# Mutations in a minibinder for an XRE family regulator

The surface covered by this binder combined an exposed strand, a largely nonpolar helical face beside it, and a rim of loops and charged side chains. It belonged to an XRE family transcriptional regulator from Bifidobacteriaceae, of which the sequence shown may be a single domain.

Target sequence: MSNLDYNLPEPTKAQLEYARYLSRFQAPRERRTLFARTESDIAAAFREETANHSWNADDLASQAGIDPRFADALLQRGEAPIEAVFSAADALGIDIAALPLSSLGNTR

Starting binder, 70 residues: SEEIKFADLFEIGKKGEDVVVSFRIEGDNIRVSVFDSKSGKELSITIPKSQLSELKEKVENLIKEIKLLN

Backbone model:
């Protein structure tokens, strides 16, 4: 069966190497590593984890201690002040890995 | 000071060929790590959330430093 409307990037070599590195340092609590290349990646992952907690946007805002408007913007567009992004990430148990553009095949 | 958007950190990645930059929140602090996939080396620093306006510069410096180790 073919899938439509999914735009998930293939893991790069750098992402795979980083995942192997992280496997040696298991945290006391479960955390998800997000490999983000765009704000869309941020939004999609944060929506997924918010749903996994059975939270809506207001619940995320309350748990992260951030303005509900930032929680909405984060879940819709991945657009929020960096403090709000990190506070939401902590509430959701997300560690963020940001990759260089060269791993996306843009330039040499 | 001006708010930094997380998207601004994607531009920093351009300077770190084969480097993964990661952020982990540890209470009132952010653990910032750079991992060089070619050498397998890692450097990390911990900064207080009050210094997030400086995060971009600190990440750039970590990338520069890990490259000098290789």
């Amino acid at each position: 069966m073919s899938n439509l409307d999914y735009n998930l990037p293939e893991p790069t070599k750098a992402q795979l190497e980083y995942a192997r590195y992280l496997s040696r340092f298991q945290a006391p609590r479960e955390r998800r590593t997000l490999f983000a290349r765009t704000e869309s990646d941020i939004a999609a992952a944060f929506r997924e984890e918010t749903a996994n907690h059975s939270w809506n946007a207001d619940d995320l805002a309350s748990q992260a201690g951030i303005d509900p408007r930032f929680a909405d913007a984060l879940l819709q567009r991945g657009e929020a002040p960096i403090e709000a992004v990190f506070s939401a990430a902590d509430a959701l148990g997300i560690d963020i890995a940001a990759l260089p553009l060269s791993s996306l095949g843009n330039t040499r | 000071s001006e708010e930094i958007k997380f998207a601004d950190l994607f531009e920093i990645g351009k300077k770190g060929e084969d480097v993964v930059v990661s952020f982990r929140i540890e209470g009132d602090n952010i653990r910032v790590s750079v991992f060089d996939s070619k050498s397998g080396k890692e450097l990390s620093i911990t900064i207080p959330k009050s210094q997030l306006s400086e995060l971009k510069e600190k990440v750039e410096n970590l990338i520069k430093e890990i490259k000098l180790l290789n």

The binder's first strand paired with target I96 and A98. Its first helix ran from target I82 and F86 toward the stretch from A36 to E39, and its second helix also rested on I82 and F86.

All structures and outcomes here came from a computational model, so they are plausible predictions that no experiment has checked. In each trial, a script mutated the current lead, meaning the best design so far, and the variant was compared with that lead.

## Trial 1: E3Y

The E3Y variant performed on a par with the starting design in silico. In the binder's opening loop, E3 had rested against target P81, and tyrosine kept that contact while also reaching A80. Aromatic rings often pack well on proline, but the wider contact brought no evident benefit at this edge of the interface. The starting design remained the current lead.

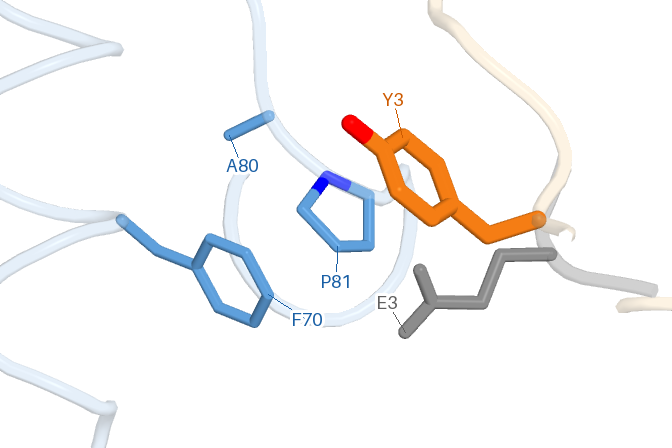
E3Y near target F70, A80 and P81, with the old side chain gray, the new one orange and target residues blue, as in all the close-ups. Throughout, dashed lines are the polar contacts of just the one model drawn; a bond that most other predictions lack is treated as absent in the text.

## Trial 2: K5I, F23V and I25V

Together, K5I, F23V and I25V underperformed in silico and were dropped. Binder K5, in the opening loop, had only grazed target A80 and I82. On the first strand, F23 had packed against target F86 and I96, and I25 against F86 and D90. The variant could not be placed reliably. Shrinking both strand residues may have left F86 poorly covered, although no single mutation could be blamed.

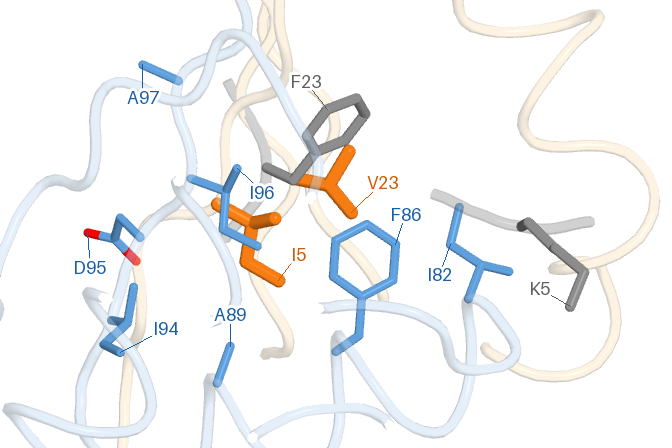
K5I and F23V with target I82, F86, I96 and A97, the variant laid onto the earlier design's pose.

## Trial 3: K5L, I25Y and F35R

The combination of K5L, I25Y and F35R also underperformed the current lead in silico. Besides changing the peripheral K5, it put a bulky ring at binder position 25, beside target F86 and D90. It also replaced F35, a second-strand residue that had lain against target E17, Y18 and Y21, with a charged side chain. Crowding or lost aromatic packing could have been responsible, but no dependable pose emerged to distinguish them.

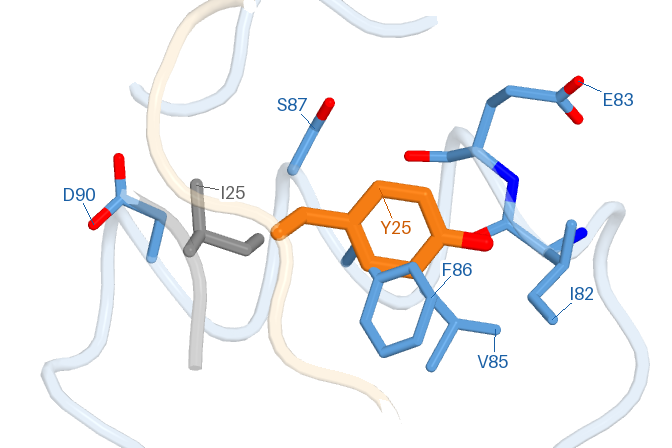
I25Y with target E83, F86, S87 and D90, the variant superimposed on the earlier design's pose.

## Trial 4: G13T

G13T outperformed the starting design in silico and became the current lead. Glycine in the binder's first helix had made only glancing contact with target L99 and P100, and threonine extended this light touch to A98. A small side chain may have filled some spare room. Replacing flexible glycine may also have steadied the helix.

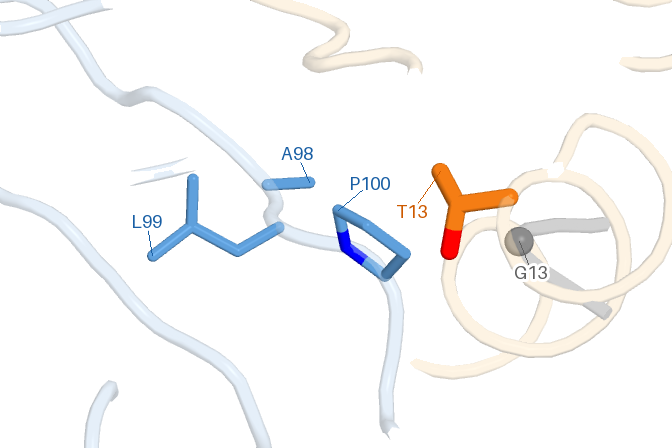
G13T beside target A98, L99 and P100.

## Trial 5: F10Y

With F10Y, the binder underperformed in silico. F10 projected from its first helix into a site formed by target A36, R37, T38, I42 and A98. Tyrosine added only a hydroxyl, yet the binding mode became uncertain. The site may have been a close fit for phenylalanine, with little tolerance for extra length or polarity, and F10 stayed.

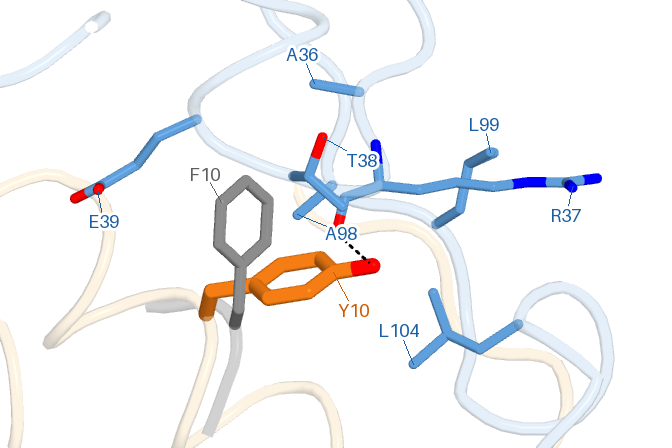
F10Y among target A36, R37, T38, E39 and A98.

## Trial 6: F6N

F6N underperformed the current lead by a wide margin in silico. Binder F6, on the first helix, had nestled among target I42, I82, V85, F86 and I96, all hydrophobic. Asparagine is smaller, and its amide needs hydrogen-bond partners that those side chains could not offer. This mismatch probably explained why the model found no convincing pose.

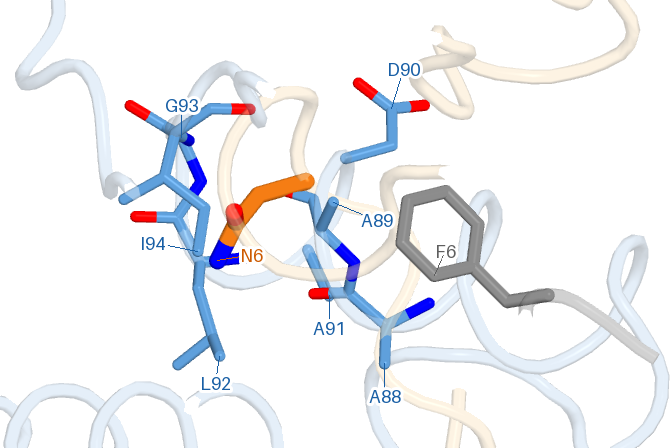
F6N with target A89, D90, L92 and I94, the variant laid onto the earlier design's pose.

## Trial 7: F6S

A different mutation at that position, F6S, likewise underperformed severely in silico. Serine would have left most of the space between target I42, V85 and F86 empty, and again no reliable pose resulted. The two polar replacements suggested that this pocket needed a substantial nonpolar group. The binder kept F6.

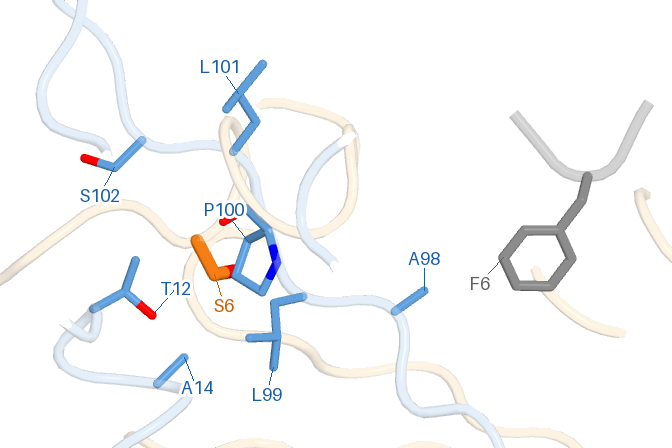
F6S with target A98, L99, P100 and L101, the variant overlaid on the earlier design's pose.

## Trial 8: K14M

K14M underperformed in silico and was not retained. K14, on the binder's first helix, had leaned on target L101. Lysine can pack through its carbon chain while leaving its charge in water, which may have suited this position. Methionine might have been expected to pack equally well, however, and the old contact did not explain why the pose became uncertain.

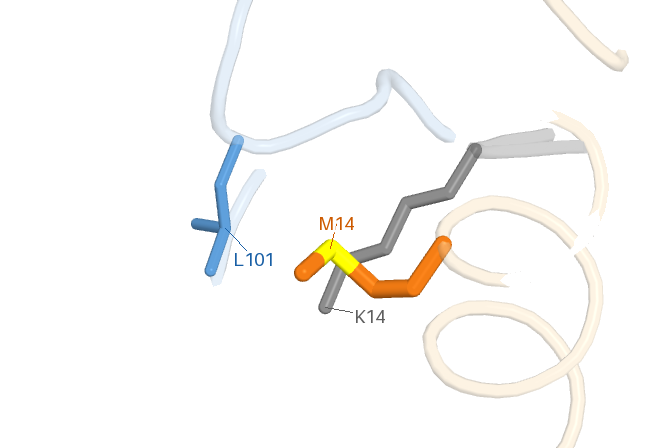
K14M next to target L101.

## Trial 9: I4Y, A7I and T13D

In silico, the variant carrying I4Y, A7I and T13D greatly underperformed the current lead. Binder I4, in the opening loop, had met target I82 through both packing and a backbone hydrogen bond. On the first helix, A7 had sat against target E39, and T13 near A98, L99 and P100. The mutations added bulk at two close contacts and a charge beside nonpolar residues. Any of them might have caused the loss of a well-defined pose.

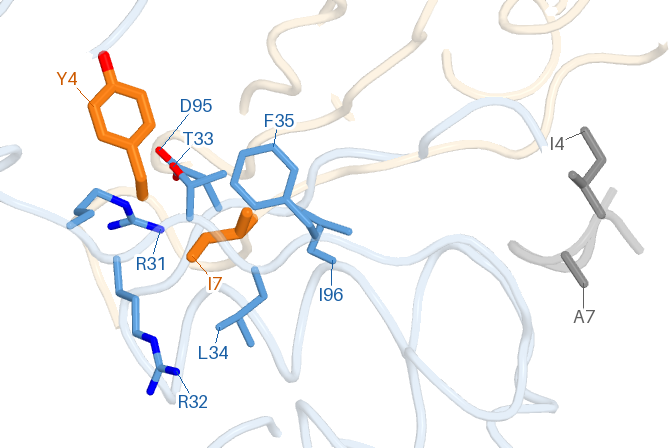
A7I and I4Y with target R31, T33, F35 and I96, the variant laid onto the earlier design's pose.

## Trial 10: I4H, F6W and D18Q

I4H, F6W and D18Q jointly underperformed by a large margin in silico. Histidine placed a polar ring where binder I4 had packed on target I82, while tryptophan enlarged the residue that had filled the pocket by V85 and F86. Binder D18, in a loop, had merely brushed target A14 and P100. Overfilling the pocket was a plausible cause, but the variant had no trustworthy pose and F6W was not tested alone.

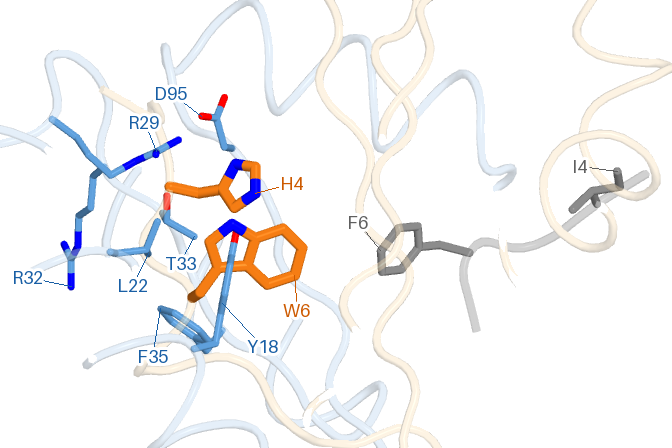
F6W and I4H with target Y18, L22, R32 and F35, the variant superimposed on the earlier design's pose.

## Trial 11: I30L and S44T

The pair I30L and S44T outperformed the current lead in silico, and both were carried forward. On the binder's second strand, leucine packed against target F86 as isoleucine had. Position 44, on the third strand, had no persistent target contact before or after.

Elsewhere, binder F6 gained a backbone hydrogen bond to target A80, and I25 reached A89. Binder R24 moved away from the like charge of target R31, while S22 lost its hydrogen bond to target Y18. Leucine's different branching may have adjusted the fit, or threonine may have stabilized the sheet. Their contributions could not be separated.

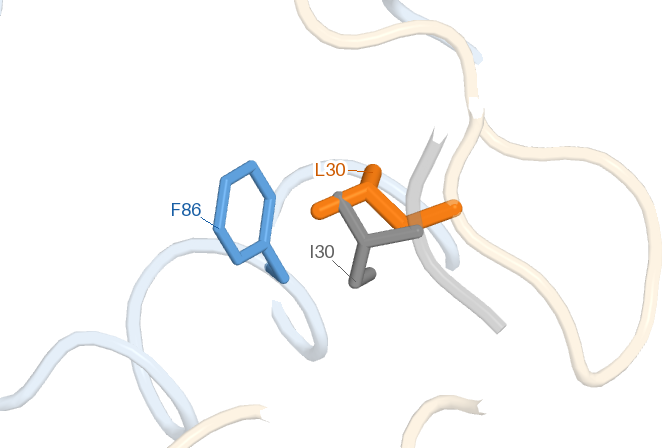
I30L against target F86.

## Trial 12: K5E, R24S and E42L

Introducing K5E, R24S and E42L made the binder underperform sharply in silico. R24, on its first strand, had packed against target F25, Q26, R29 and D95, albeit close to the like charge of R29. Serine could not span that surface. K5E reversed a charge near target A80, P81 and I82, and E42L removed an acid from the binder's third strand beside target F25. No credible pose remained to show which change mattered.

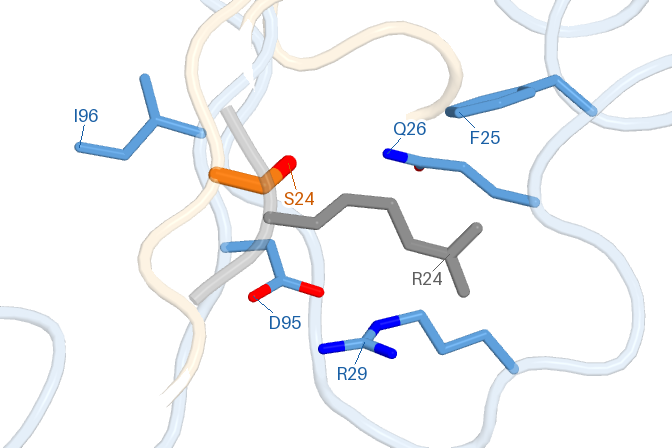
R24S with target F25, Q26, R29 and D95, the variant laid onto the earlier design's pose.

## Trial 13: K5R, I25V and S37Y

The variant with K5R, I25V and S37Y outperformed the current lead in silico and replaced it. Binder R5 kept a positive charge in the opening loop and lightly touched target E39 and A80. V25 packed on target F86 and D90, whereas I25 had met A89 and D90 and made a backbone hydrogen bond to D95. In a binder loop, Y37 reached target A14 and E17, where serine had made no lasting contact.

Binder R24 regained a salt bridge with target D95, although binder K49 lost one with D90. Better charge pairing and the added ring may both have helped, but no mutation earned sole credit. The presence of I25V showed that valine was acceptable here, despite the result of trial 2.

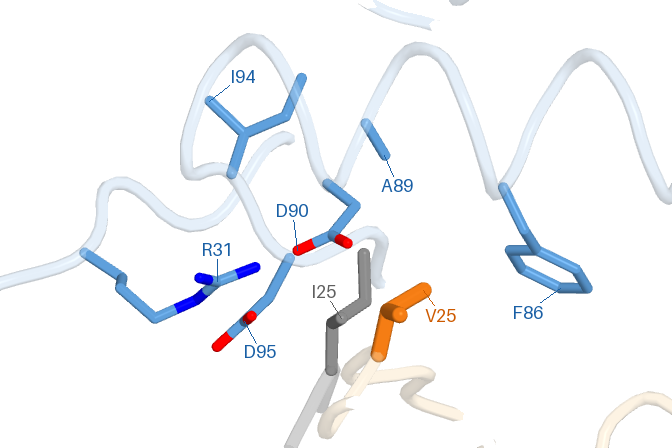
I25V near target F86, A89, D90 and D95.

## Trial 14: R31P

R31P in the binder underperformed heavily in silico. Neither arginine nor proline at this second-strand position touched the target consistently, and the only contact lost was between binder T13 and target A98. The explanation more likely lay in the fold. Proline lacks a backbone amide hydrogen and restricts backbone geometry, so it could have distorted the sheet supporting the interface.

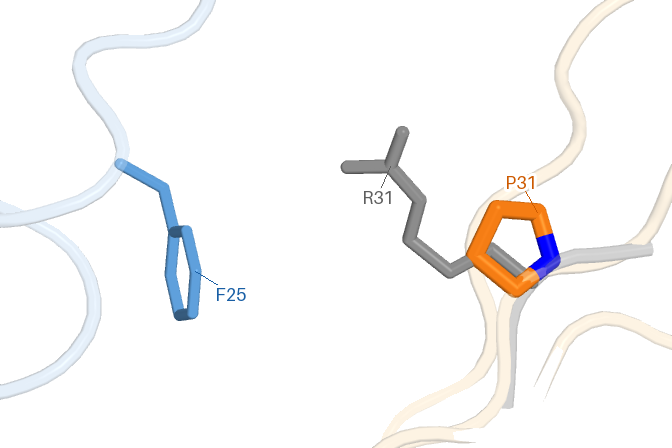
Binder R31P, with target F25.

## Trial 15: F10W

F10W underperformed the current lead in silico. Tryptophan preserved the packing of binder F10 against target A36 through E39, I42 and A98, and added a hydrogen bond to the A36 backbone. However, binder A7 lost its contact with target E39. The larger ring may have nudged the helix away, at a cost that the new bond did not repay.

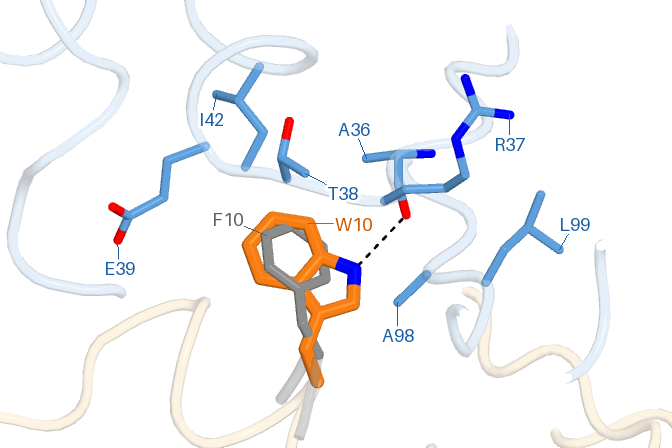
F10W among target A36, R37, T38, E39, I42 and A98.

## Trial 16: L9A, L52T and L55I

Combined, L9A, L52T and L55I underperformed markedly in silico. L9, on the binder's first helix, had covered target I82. On the second helix, L52 had packed against target E83 and F86, and L55 against F86. The mutations trimmed or reshaped this nonpolar cover, and threonine and isoleucine are also less favorable in helices than leucine. Either effect could have accounted for the unresolved pose, and all three leucines stayed.

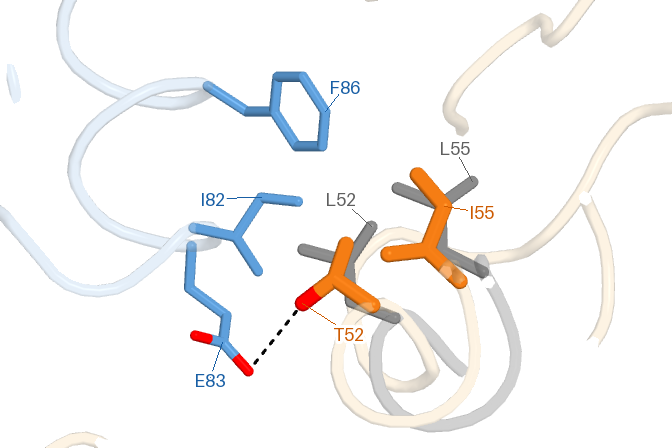
L52T and L55I facing target I82, E83 and F86.

## Trial 17: F10D

The F10D variant underperformed drastically in silico. Aspartate removed the binder ring that had reached target A36, I42 and A98, and would have brought a negative charge close to target E39. No stable placement was predicted. Alongside the milder setbacks with tyrosine and tryptophan, this suggested that the site favored an aromatic ring, with phenylalanine fitting best.

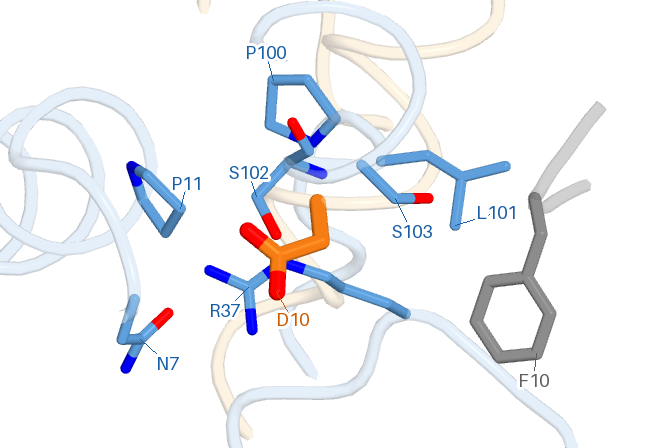
F10D with target R37, P100, L101 and S102, the variant overlaid on the earlier design's pose.

## Trial 18: E17P

E17P in the binder outperformed the current lead in silico and was kept. Glutamate, in the loop between the first helix and first strand, had no regular target partner, and proline only skimmed target S102. Binder A7 gained a backbone hydrogen bond to target E39, while T13 lost its packing on A98. Proline may have stiffened the loop in a useful shape, a role it was unlikely to play in the strand of trial 14.

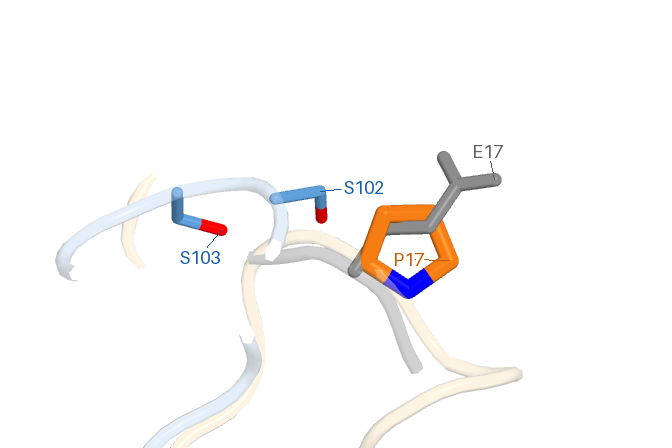
Binder E17P near target S102 and S103.

## Trial 19: L30Q

L30Q underperformed in silico and was discarded. Glutamine at this binder position still touched target F86, but offered it a polar amide in place of a hydrocarbon surface. Binder F23 lost its packing on target I96 and A7 its hydrogen bond to E39, although F6 regained a backbone bond to A80. The amide may have unsettled the nonpolar cluster that isoleucine and leucine had both suited.

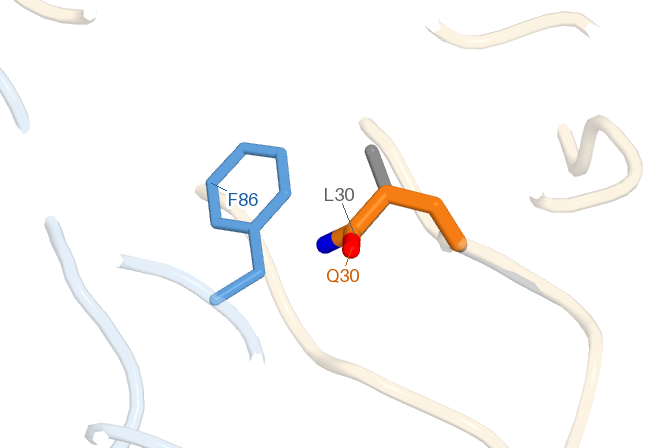
L30Q against target F86, with the old binder laid onto the new pose.

## The final design and what the target favored

The best design overall came from trial 18 and carried K5R, G13T, E17P, I25V, I30L, S37Y and S44T. It far outperformed the starting design in silico, and its interface was predicted with confidence.

Final binder: SEEIRFADLFEITKKGPDVVVSFRVEGDNLRVSVFDYKSGKELTITIPKSQLSELKEKVENLIKEIKLLN

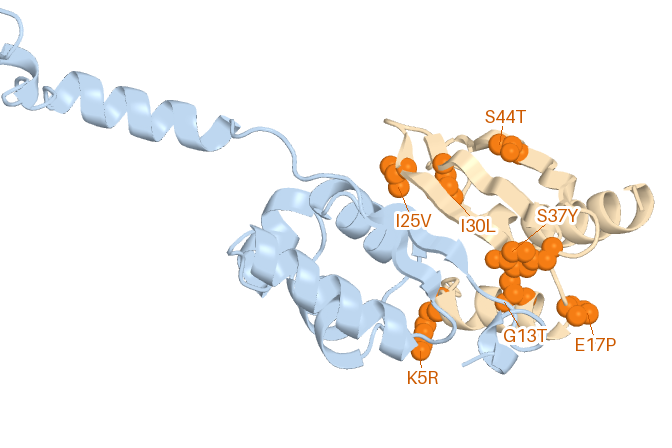
The whole final complex, with the target pale blue, the binder pale orange and side chains that differ from the start shown as orange spheres.

The predictions favored phenylalanine at two binder positions: F6 against target V85, F86 and I96, and F10 against A36, R37, T38, I42 and A98. Nonpolar side chains at binder F23, V25, L30, L52 and L55 surrounded target F86, while I4 and L55 covered I82. Of these, only position 30 was tested alone, and it preferred leucine to glutamine.

Backbone hydrogen bonds from binder I4, V21 and F23 to target I82, A98 and I96 aligned the chains. At the rim, binder R5 and R24 formed modelled salt bridges with target E39 and D95, and K14 lay against L101. Threonine was favored at binder position 13 and proline in the loop at 17.

The changes to avoid, according to the predictions, were small polar residues at binder positions 6 and 10, larger rings at 10, methionine at 14, a polar amide at 30 and proline in the strand at 31.